Engineer: The target is an ABM domain-containing protein from Eisenbacteria bacterium.

Target sequence: MLVIVWEFVVKPERSEDFESLYREDGAWAELFRESPGFVSTTLMKDLKLPLRYMVADRWTSEEAFEEFKRSHAERYQALDLRCQRFTERETELGRFDFVH

Starting minibinder: PPEFVRLYRELYDDLESLPPEEQRENEPPYLQVIAGAIGRRSPDPDERRRLLAYAAAEGGESDASRRRRRLAGLSREEILRLARSYLEAAEQ

Predicted starting complex, target first:
Amino acid sequence: MLVIVWEFVVKPERSEDFESLYREDGAWAELFRESPGFVSTTLMKDLKLPLRYMVADRWTSEEAFEEFKRSHAERYQALDLRCQRFTERETELGRFDFVH
Amino acid sequence: PPEFVRLYRELYDDLESLPPEEQRENEPPYLQVIAGAIGRRSPDPDERRRLLAYAAAEGGESDASRRRRRLAGLSREEILRLARSYLEAAEQ
């Protein structure tokens, strides 16, 4: 199982907009659920830094994620542009194999 | 096809949600996505090559990204003209 971890720093006063897109029932999750390889997305807010978030996206495999990006590339790009208006910084921290 | 129309509308609805004075300044990354979409659908090899080069420019509004977009040999007006003709054909 693949886990992709992201860090976001959100612009002042834009937390509600950002959260509406990234929560588990938001726009990203809706798009990801079109892929049979999508498992879940988790939004986490930093307890000390009020505009800092972490996102963990779970996929059945890296191959499944790459196939999703190929088949949904244009809609992925469009949603990503929309999301970038709410953030100061977006960083892919890494990709991990989920260990049980 | 309906997928291009949906994409174009989503992008320009989002861009138009900005204050009017900010729309042109923020448009270039939207044009990159549109150029890529047209290029992937274009039967003309030269048109496809130029549009995909425009779409691959990195860094959004960095000086390097602006230079790469200019080197693709396409203008904003040319991309939008191509997009409009594609939209009209898709509605047939």
């Amino acid at each position: 199982m693949l886990v992709i971890v992201w860090e976001f720093v959100v612009k002042p006063e834009r937390s509600e907009d950002f959260e509406s897109l990234y929560r588990e029932d938001g726009a990203w999750a809706e798009l990801f659920r079109e892929s049979p390889g999508f498992v879940s997305t988790t939004l986490m807010k930093d307890l000390k830094l009020p505009l800092r978030y972490m996102v963990a996206d779970r996929w059945t495999s890296e191959e499944a994620f790459e196939e999703f990006k190929r088949s949904h590339a244009e809609r992925y790009q469009a949603l990503d542009l929309r999301c970038q208006r709410f953030t100061e910084r977006e960083t892919e921290l890494g990709r991990f194999d989920f260990v049980h | 096809p309906p997928e291009f129309v949906r994409l174009y509308r989503e992008l320009y609805d989002d861009l138009e949600s900005l204050p009017p004075e900010e729309q042109r300044e923020n448009e270039p990354p939207y044009l990159q996505v549109i150029a890529g979409a047209i290029g992937r659908r274009s039967p003309d090899p030269d048109e496809r090559r130029r549009l995909l080069a425009y779409a691959a420019a990195e860094g959004g509004e960095s000086d390097a990204s602006r230079r790469r977009r200019r080197l693709a040999g396409l203008s904003r007006e040319e991309i939008l003209r191509l997009a409009r003709s594609y939209l009209e054909a898709a509605e047939q």

Analyst: Every structure and outcome here is a computed prediction, with no binding measurements behind it.

Engineer: The first round is L18M+N26W. Binder L18, in a loop, rests against target R85, while N26 in helix 2 has no steady partner. Is predicted affinity enhanced over the starting design?

Analyst: Yes, greatly, making this the best design so far. M18 keeps the R85 contact, and W26 lies against target L81, Q84 and R85. Binder Y30 also reaches R85, and binder E22 gains salt bridges to target R14 and R85. The broad indole plausibly covers exposed surface, though the two replacements are not separated.

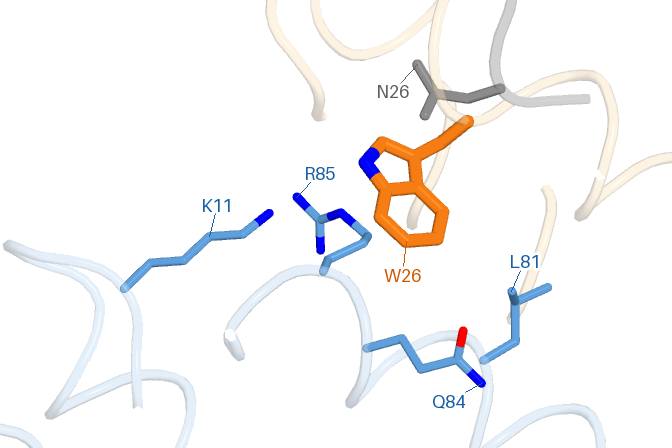
N26W near target K11, L81, Q84 and R85, with the old side chain gray, the new one orange and target residues blue. The close-ups each come from a single predicted structure, whose polar contacts are dashed; some don't hold up in repeat predictions, and the text doesn't count them.

Engineer: Next is L7T+E22H. Binder L7, in helix 1, touches target E74 and A78, and E22, in helix 2, makes those salt bridges. Should this pair be avoided?

Analyst: Yes, predicted binding drops sharply. T7 only grazes target R75 and A78, and H22 only grazes R14. Lost hydrophobic reach and lost negative charge could both contribute.

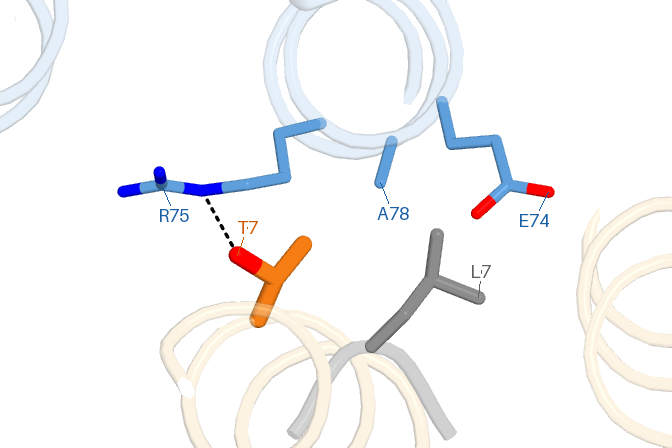
L7T beside target E74, R75 and A78.

Engineer: Characterise the effect of L7N+L11F, both in helix 1. Binder L7 meets target E74 and A78, and L11 meets A78.

Analyst: Unfavourable: predicted binding suffers. F11 spreads across target A78, L81 and R82, but N7 only brushes R75. Perhaps the ring cannot compensate for a polar residue at 7, or is itself too bulky.

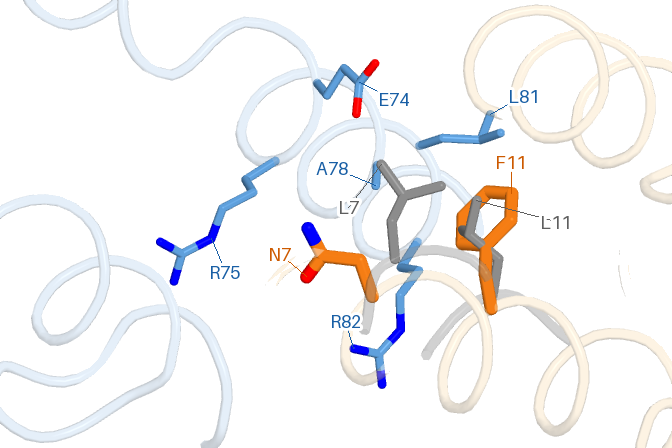
L7N+L11F among target E74, R75, A78, L81 and R82.

Engineer: Binder M18 leans on target R85. How does M18R affect the bound state?

Analyst: It is predicted to be strongly destabilised, and no reliable binding arrangement emerges. The likely reason is that a positive side chain replaces a neutral one right beside the target's arginine.

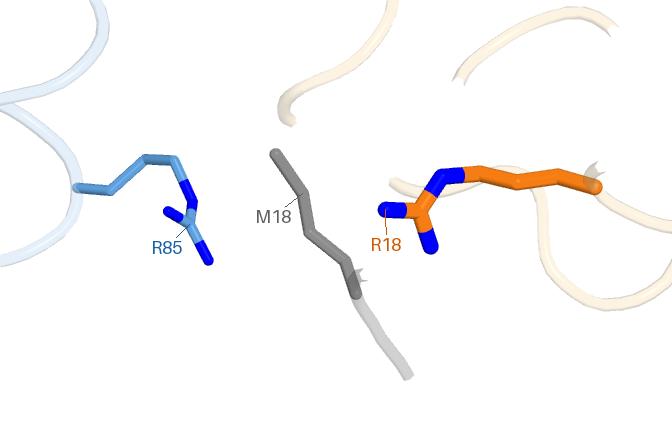
M18R near target R85, with the variant laid onto the earlier design's pose.

Engineer: Binder D14 in helix 1 pairs with target R85, and R40 in helix 2 lies against target E74, forming a salt bridge. Is D14F+R40K a better binder than the best design so far?

Analyst: No, it is predicted to be much poorer, and its placement is too uncertain to assign contacts. Phenylalanine removes a negative charge, while lysine stays positive but lacks arginine's broad hydrogen-bonding tip. Either could matter.

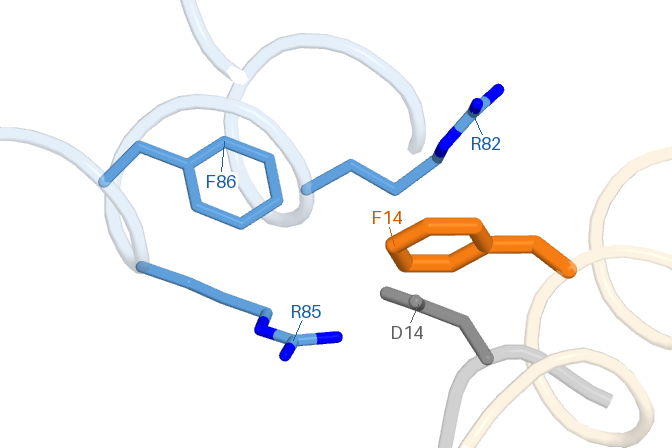
D14F near target R82, R85 and F86.

Engineer: Binder L7 contacts target E74 and A78, and Y30 in helix 2 covers target L81 and R85. Is binding impaired by L7F+Y30L?

Analyst: Yes, severely, in the prediction. F7 sits against target R75 instead, and L30 hardly reaches L81. Both remain hydrophobic, which suggests that shape matters too.

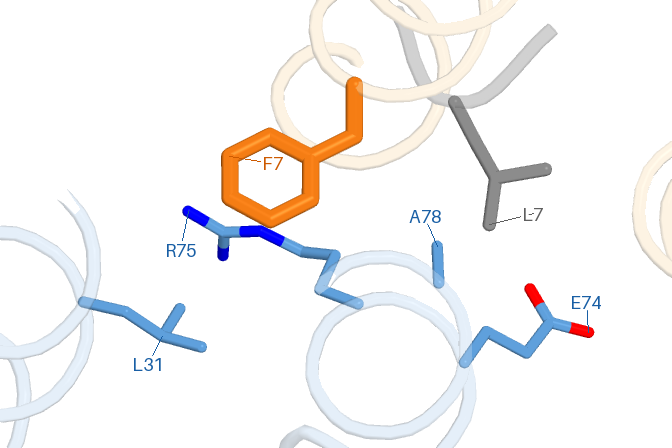
L7F among target L31, E74, R75 and A78.

Engineer: Binder W26 spans target L81, Q84 and R85, and R40 pairs with target E74. Does W26Y+R40V enhance affinity?

Analyst: No, predicted affinity is greatly diminished, with no dependable pose. Tyrosine offers a smaller ring and valine cannot form a salt bridge, so both ends of helix 2 may lose their hold.

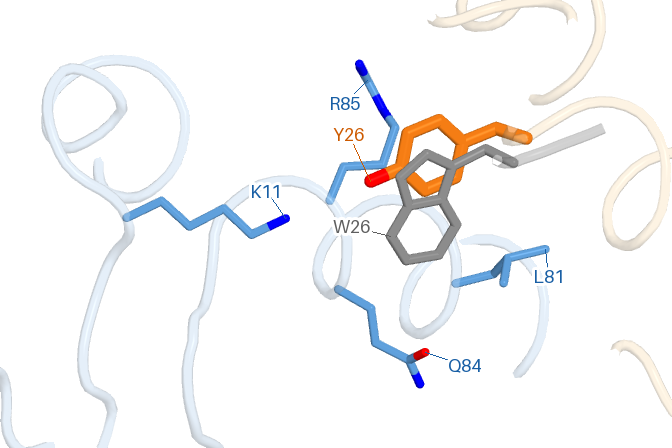
W26Y near target K11, L81, Q84 and R85.

Engineer: Binder R6 in helix 1 sits near the like-charged target R75, and E22 bridges target R14 and R85. Should R6Q+E22K be avoided?

Analyst: Yes, modelled binding falls steeply. Q6 settles against R75, but K22 has no steady partner and binder Y30 loses R85. Reversing the charge beside two arginines probably outweighs any relief at position 6.

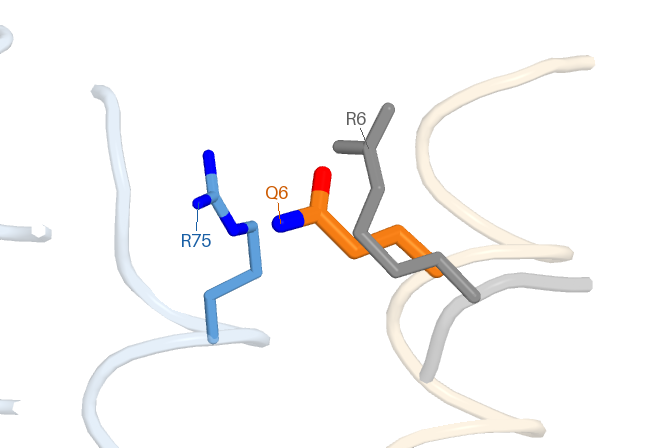
R6Q beside target R75.

Engineer: Binder A37 in helix 2 only brushes target E74, and L71 in helix 4 has no lasting target contact. What is the effect of A37F+L71A?

Analyst: Favourable: predicted binding improves, giving a new best design so far. F37 still only brushes E74, and A71 remains off the interface. Helix 1 contacts change, however: binder F4 and L7 meet target R75, L7 leaves E74, and R6 trades its proximity to R75 for a salt bridge with target E30. The benefit may be indirect, and neither replacement can be credited alone.

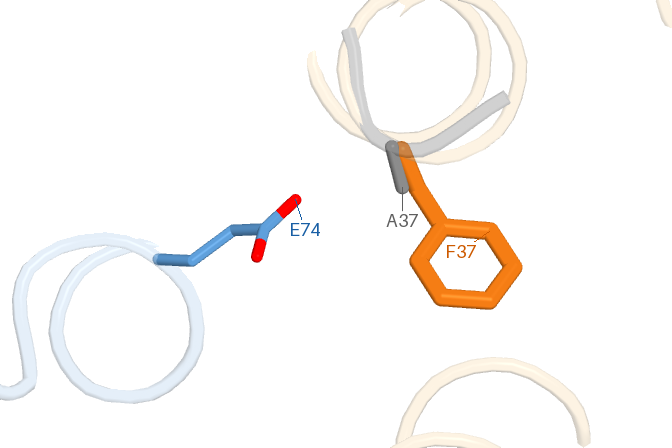
A37F near target E74, with the old binder laid onto the new pose.

Engineer: Binder Y30 lies against target L81 and R85, and now hydrogen-bonds to R85. What does Y30F do to the bound state?

Analyst: It is predicted to be greatly destabilised. F30 keeps both packing contacts but not the hydrogen bond. Binder F37 gains target E74, while three binder-to-target contacts vanish: R6 to E30, L7 to L79 and E22 to R14. Only a hydroxyl is removed, so it plausibly helps position the wider interface.

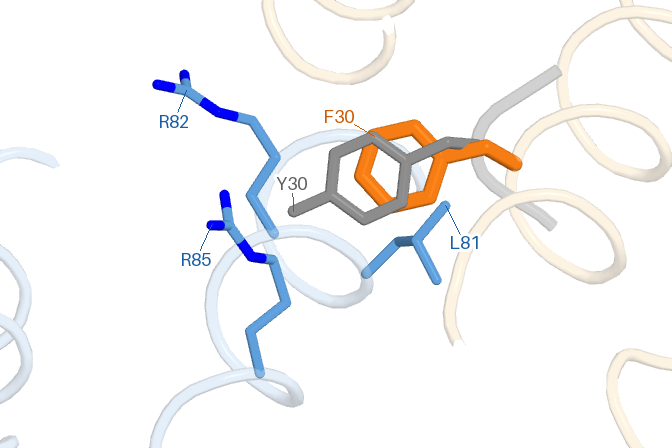
Y30F beside target L81, R82 and R85.

Engineer: Binder E22 bridges target R14 and R85. Does E22Y make a better binder?

Analyst: No, a far poorer one by prediction. Y22 finds no steady partner. Binder F4 loses target R75, and L7 slips from target A78 and L79 toward E74. This lone replacement suggests that the carboxylate is an anchor.

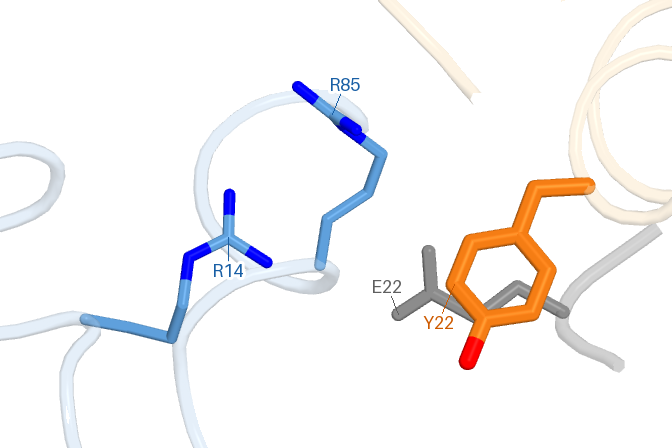
E22Y near target R14 and R85.

Engineer: Binder V33 in helix 2 nestles against target Q77, A78 and L81. Is binding impaired by V33I?

Analyst: Yes, the predicted loss is large. I33 retains Q77 and L81 but loses A78, while binder F37 gains target E74. The site may be too snug for an extra carbon, although these small changes hardly explain so large a drop.

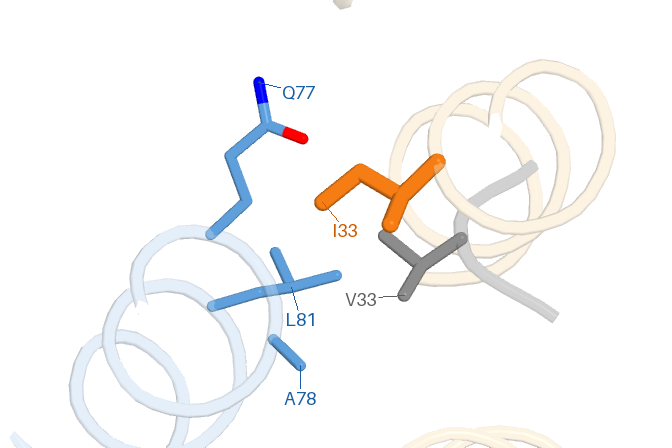
V33I beside target Q77, A78 and L81.

Engineer: Binder F4 in helix 1 rests on target R75, and Y30 has its L81 and R85 contacts, hydrogen bond included. Does F4W+Y30K enhance affinity?

Analyst: No, computed affinity is much diminished. W4 only skims target E74, and K30 keeps just L81. Binder E3 gains a salt bridge to target R75, but those from binder R6 to target E30 and binder E10 to target R82 disappear. Lysine probably suits the neighbourhood of R85 poorly, and the larger ring at 4 may add to the cost.

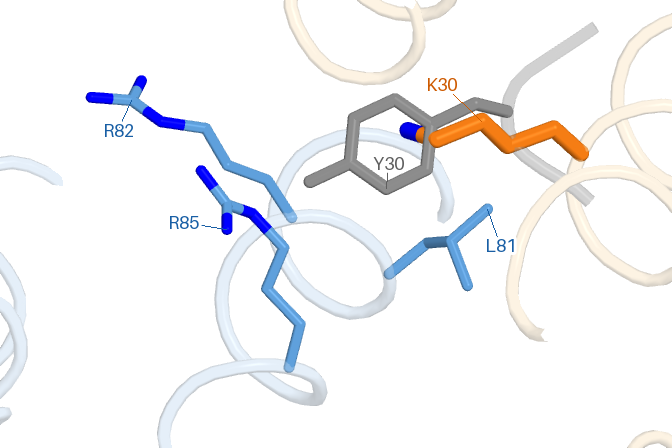
Y30K near target L81, R82 and R85.

Engineer: Should Y30W+R40S be avoided? Binder Y30 engages target L81 and R85, and R40 pairs with target E74.

Analyst: Yes, predicted binding drops heavily. W30 scarcely meets L81, S40 has no steady contact, and the binder shifts, with F4 leaving target R75 and L7 leaving A78. Tryptophan may not fit tyrosine's place, and serine gives up the salt bridge.

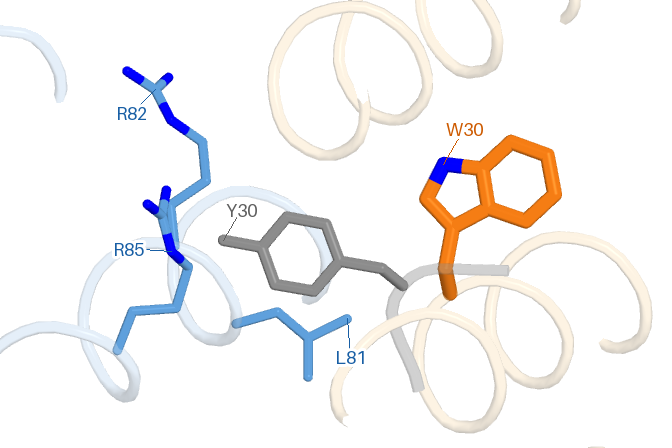
Y30W near target L81, R82 and R85.

Engineer: Binder E3 in helix 1 lies near target E34, another negative residue. Characterise the effect of E3A.

Analyst: Favourable: modelled binding improves, and this becomes the best design so far. A3 tucks against target E30, and binder E10 now lies along target R82. Removing the repulsion likely lets the helix settle against this acidic patch.

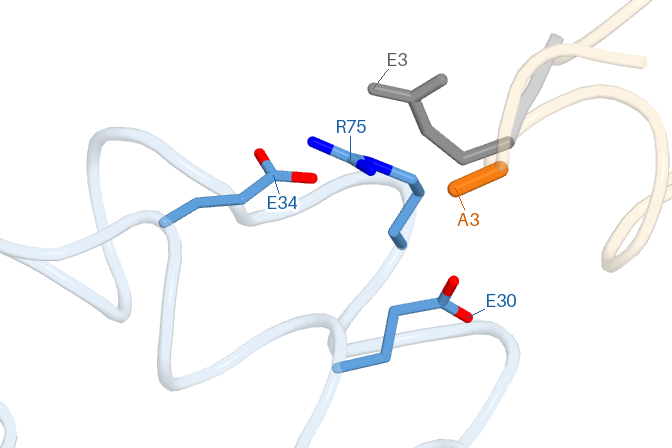
E3A near target E30, E34 and R75.

Engineer: Binder A90 in helix 5 makes no steady target contact. How does A90L affect the bound state?

Analyst: It is essentially unaltered in the prediction. L90 also stays clear of the target, so the added bulk presumably has nothing to grip. A90 is retained.

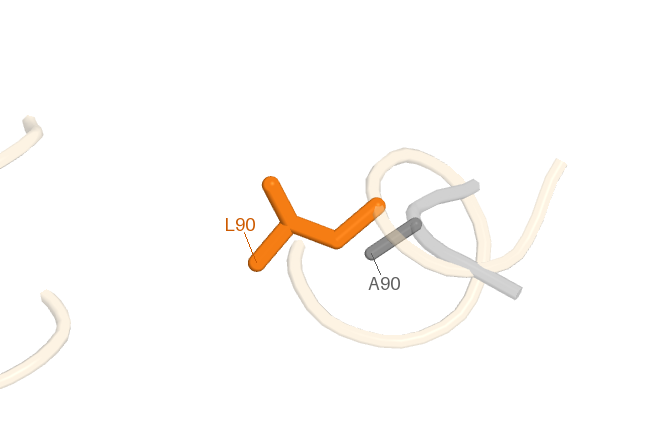
A90L, with no target residue close enough to be drawn.

Engineer: Binder L7 now contacts target R75, A78 and L79, and E22 bridges target R14 and R85. Is L7E+E22Q a better binder?

Analyst: No, it is predicted to be far poorer. E7 forms a salt bridge with R75 but abandons A78 and L79. Q22 keeps only a hydrogen bond to R85, and binder D14 loses its salt bridge to target R82. The new charge pair apparently cannot repay the lost hydrophobic contacts and salt bridges.

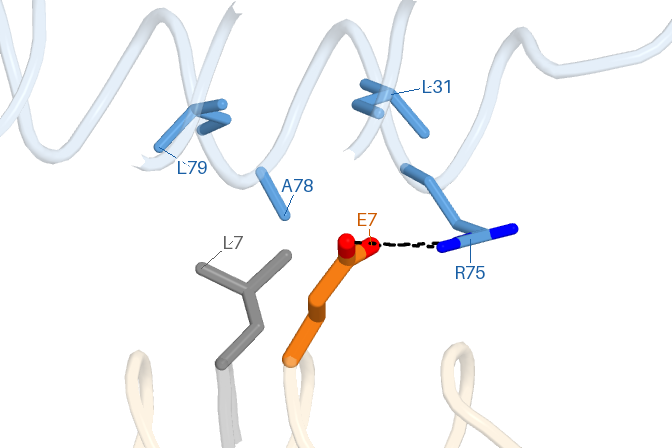
L7E among target L31, R75, A78 and L79.

Engineer: Binder Q23 and E25, in helix 2, have no steady target partners. Is binding impaired by Q23R+E25R?

Analyst: Yes, it is predicted to be impaired. Neither arginine finds a partner, and binder E10 no longer lies along target R82. The contacts explain little, though added positive charge near an arginine-rich surface could be unfavourable.

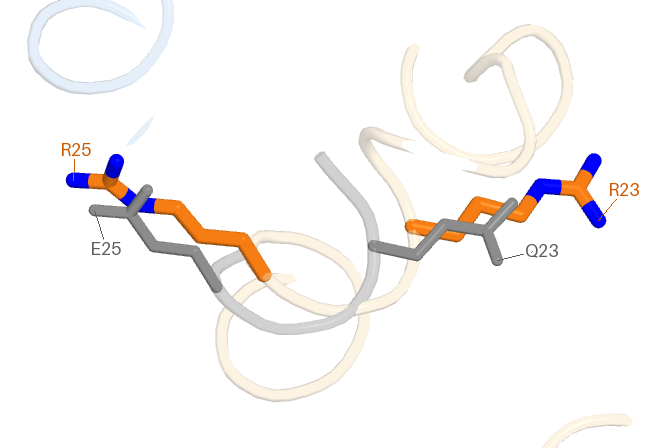
Q23R+E25R, with no target residue close enough to be drawn.

Engineer: Binder E88 in helix 5 has no lasting target contact. Does E88D enhance affinity?

Analyst: No, predicted affinity is comparable. D88 keeps the charge and remains off the interface, which probably explains why. E88 stays.

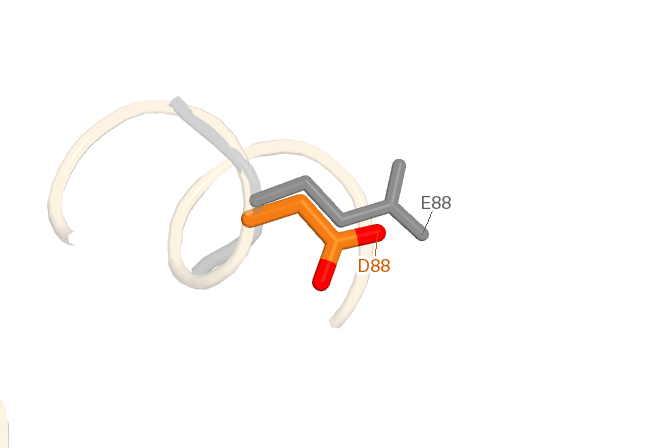
E88D, with no target residue close enough to be drawn.

Engineer: Which design is best overall?

Analyst: The one carrying E3A+L18M+N26W+A37F+L71A. It is predicted to bind far better than the starting design, with a confidently modelled interface.

Final sequence: PPAFVRLYRELYDDLESMPPEEQREWEPPYLQVIAGFIGRRSPDPDERRRLLAYAAAEGGESDASRRRRRAAGLSREEILRLARSYLEAAEQ

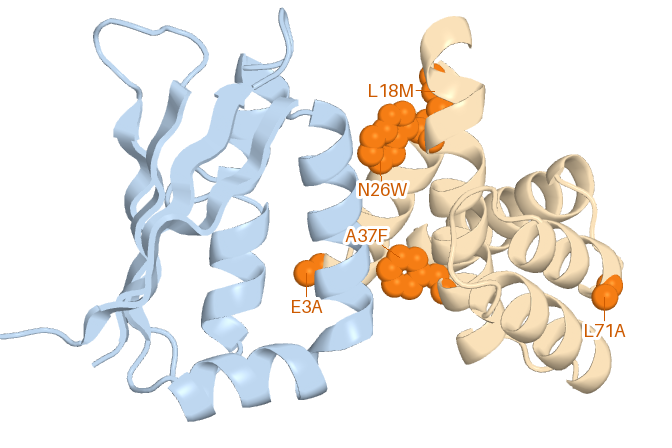
The whole final complex, with the target pale blue, the binder pale orange and side chains that differ from the start as orange spheres.

Engineer: What does this target want from a binder?

Analyst: The predictions favour two helices and their connecting loop laid against the target's helical stretch from E74 to R85, with closely fitted hydrophobic side chains bordered by complementary charges.

On the binder, they favour leucine at 7 against target R75, A78 and L79, valine at 33 against Q77, A78 and L81, and tryptophan at 26 across L81, Q84 and R85. Binder F4, L11, M18, P29 and F37 complete that surface, with F37 reaching target E74 and A78 in the final model. Tyrosine is preferred at 30, where even phenylalanine fares badly, although its hydrogen bond to target R85 is not evident in the final model.

Binder E10, D14 and E22 supply negative charge to the target's R14, R82 and R85 cluster. Binder R40 and R41 pair with target E74, and binder R6 with target E30. Position 3 does better with small, neutral alanine than with glutamate.

The predictions argue against positive charge at binder position 18, losing the acid at 22, enlarging V33 or replacing Y30. They also discourage changing L7, D14, W26 or R40, or putting arginines at 23 and 25, though that evidence comes only from paired replacements. The changes tried at 88 and 90, off the interface, make little predicted difference.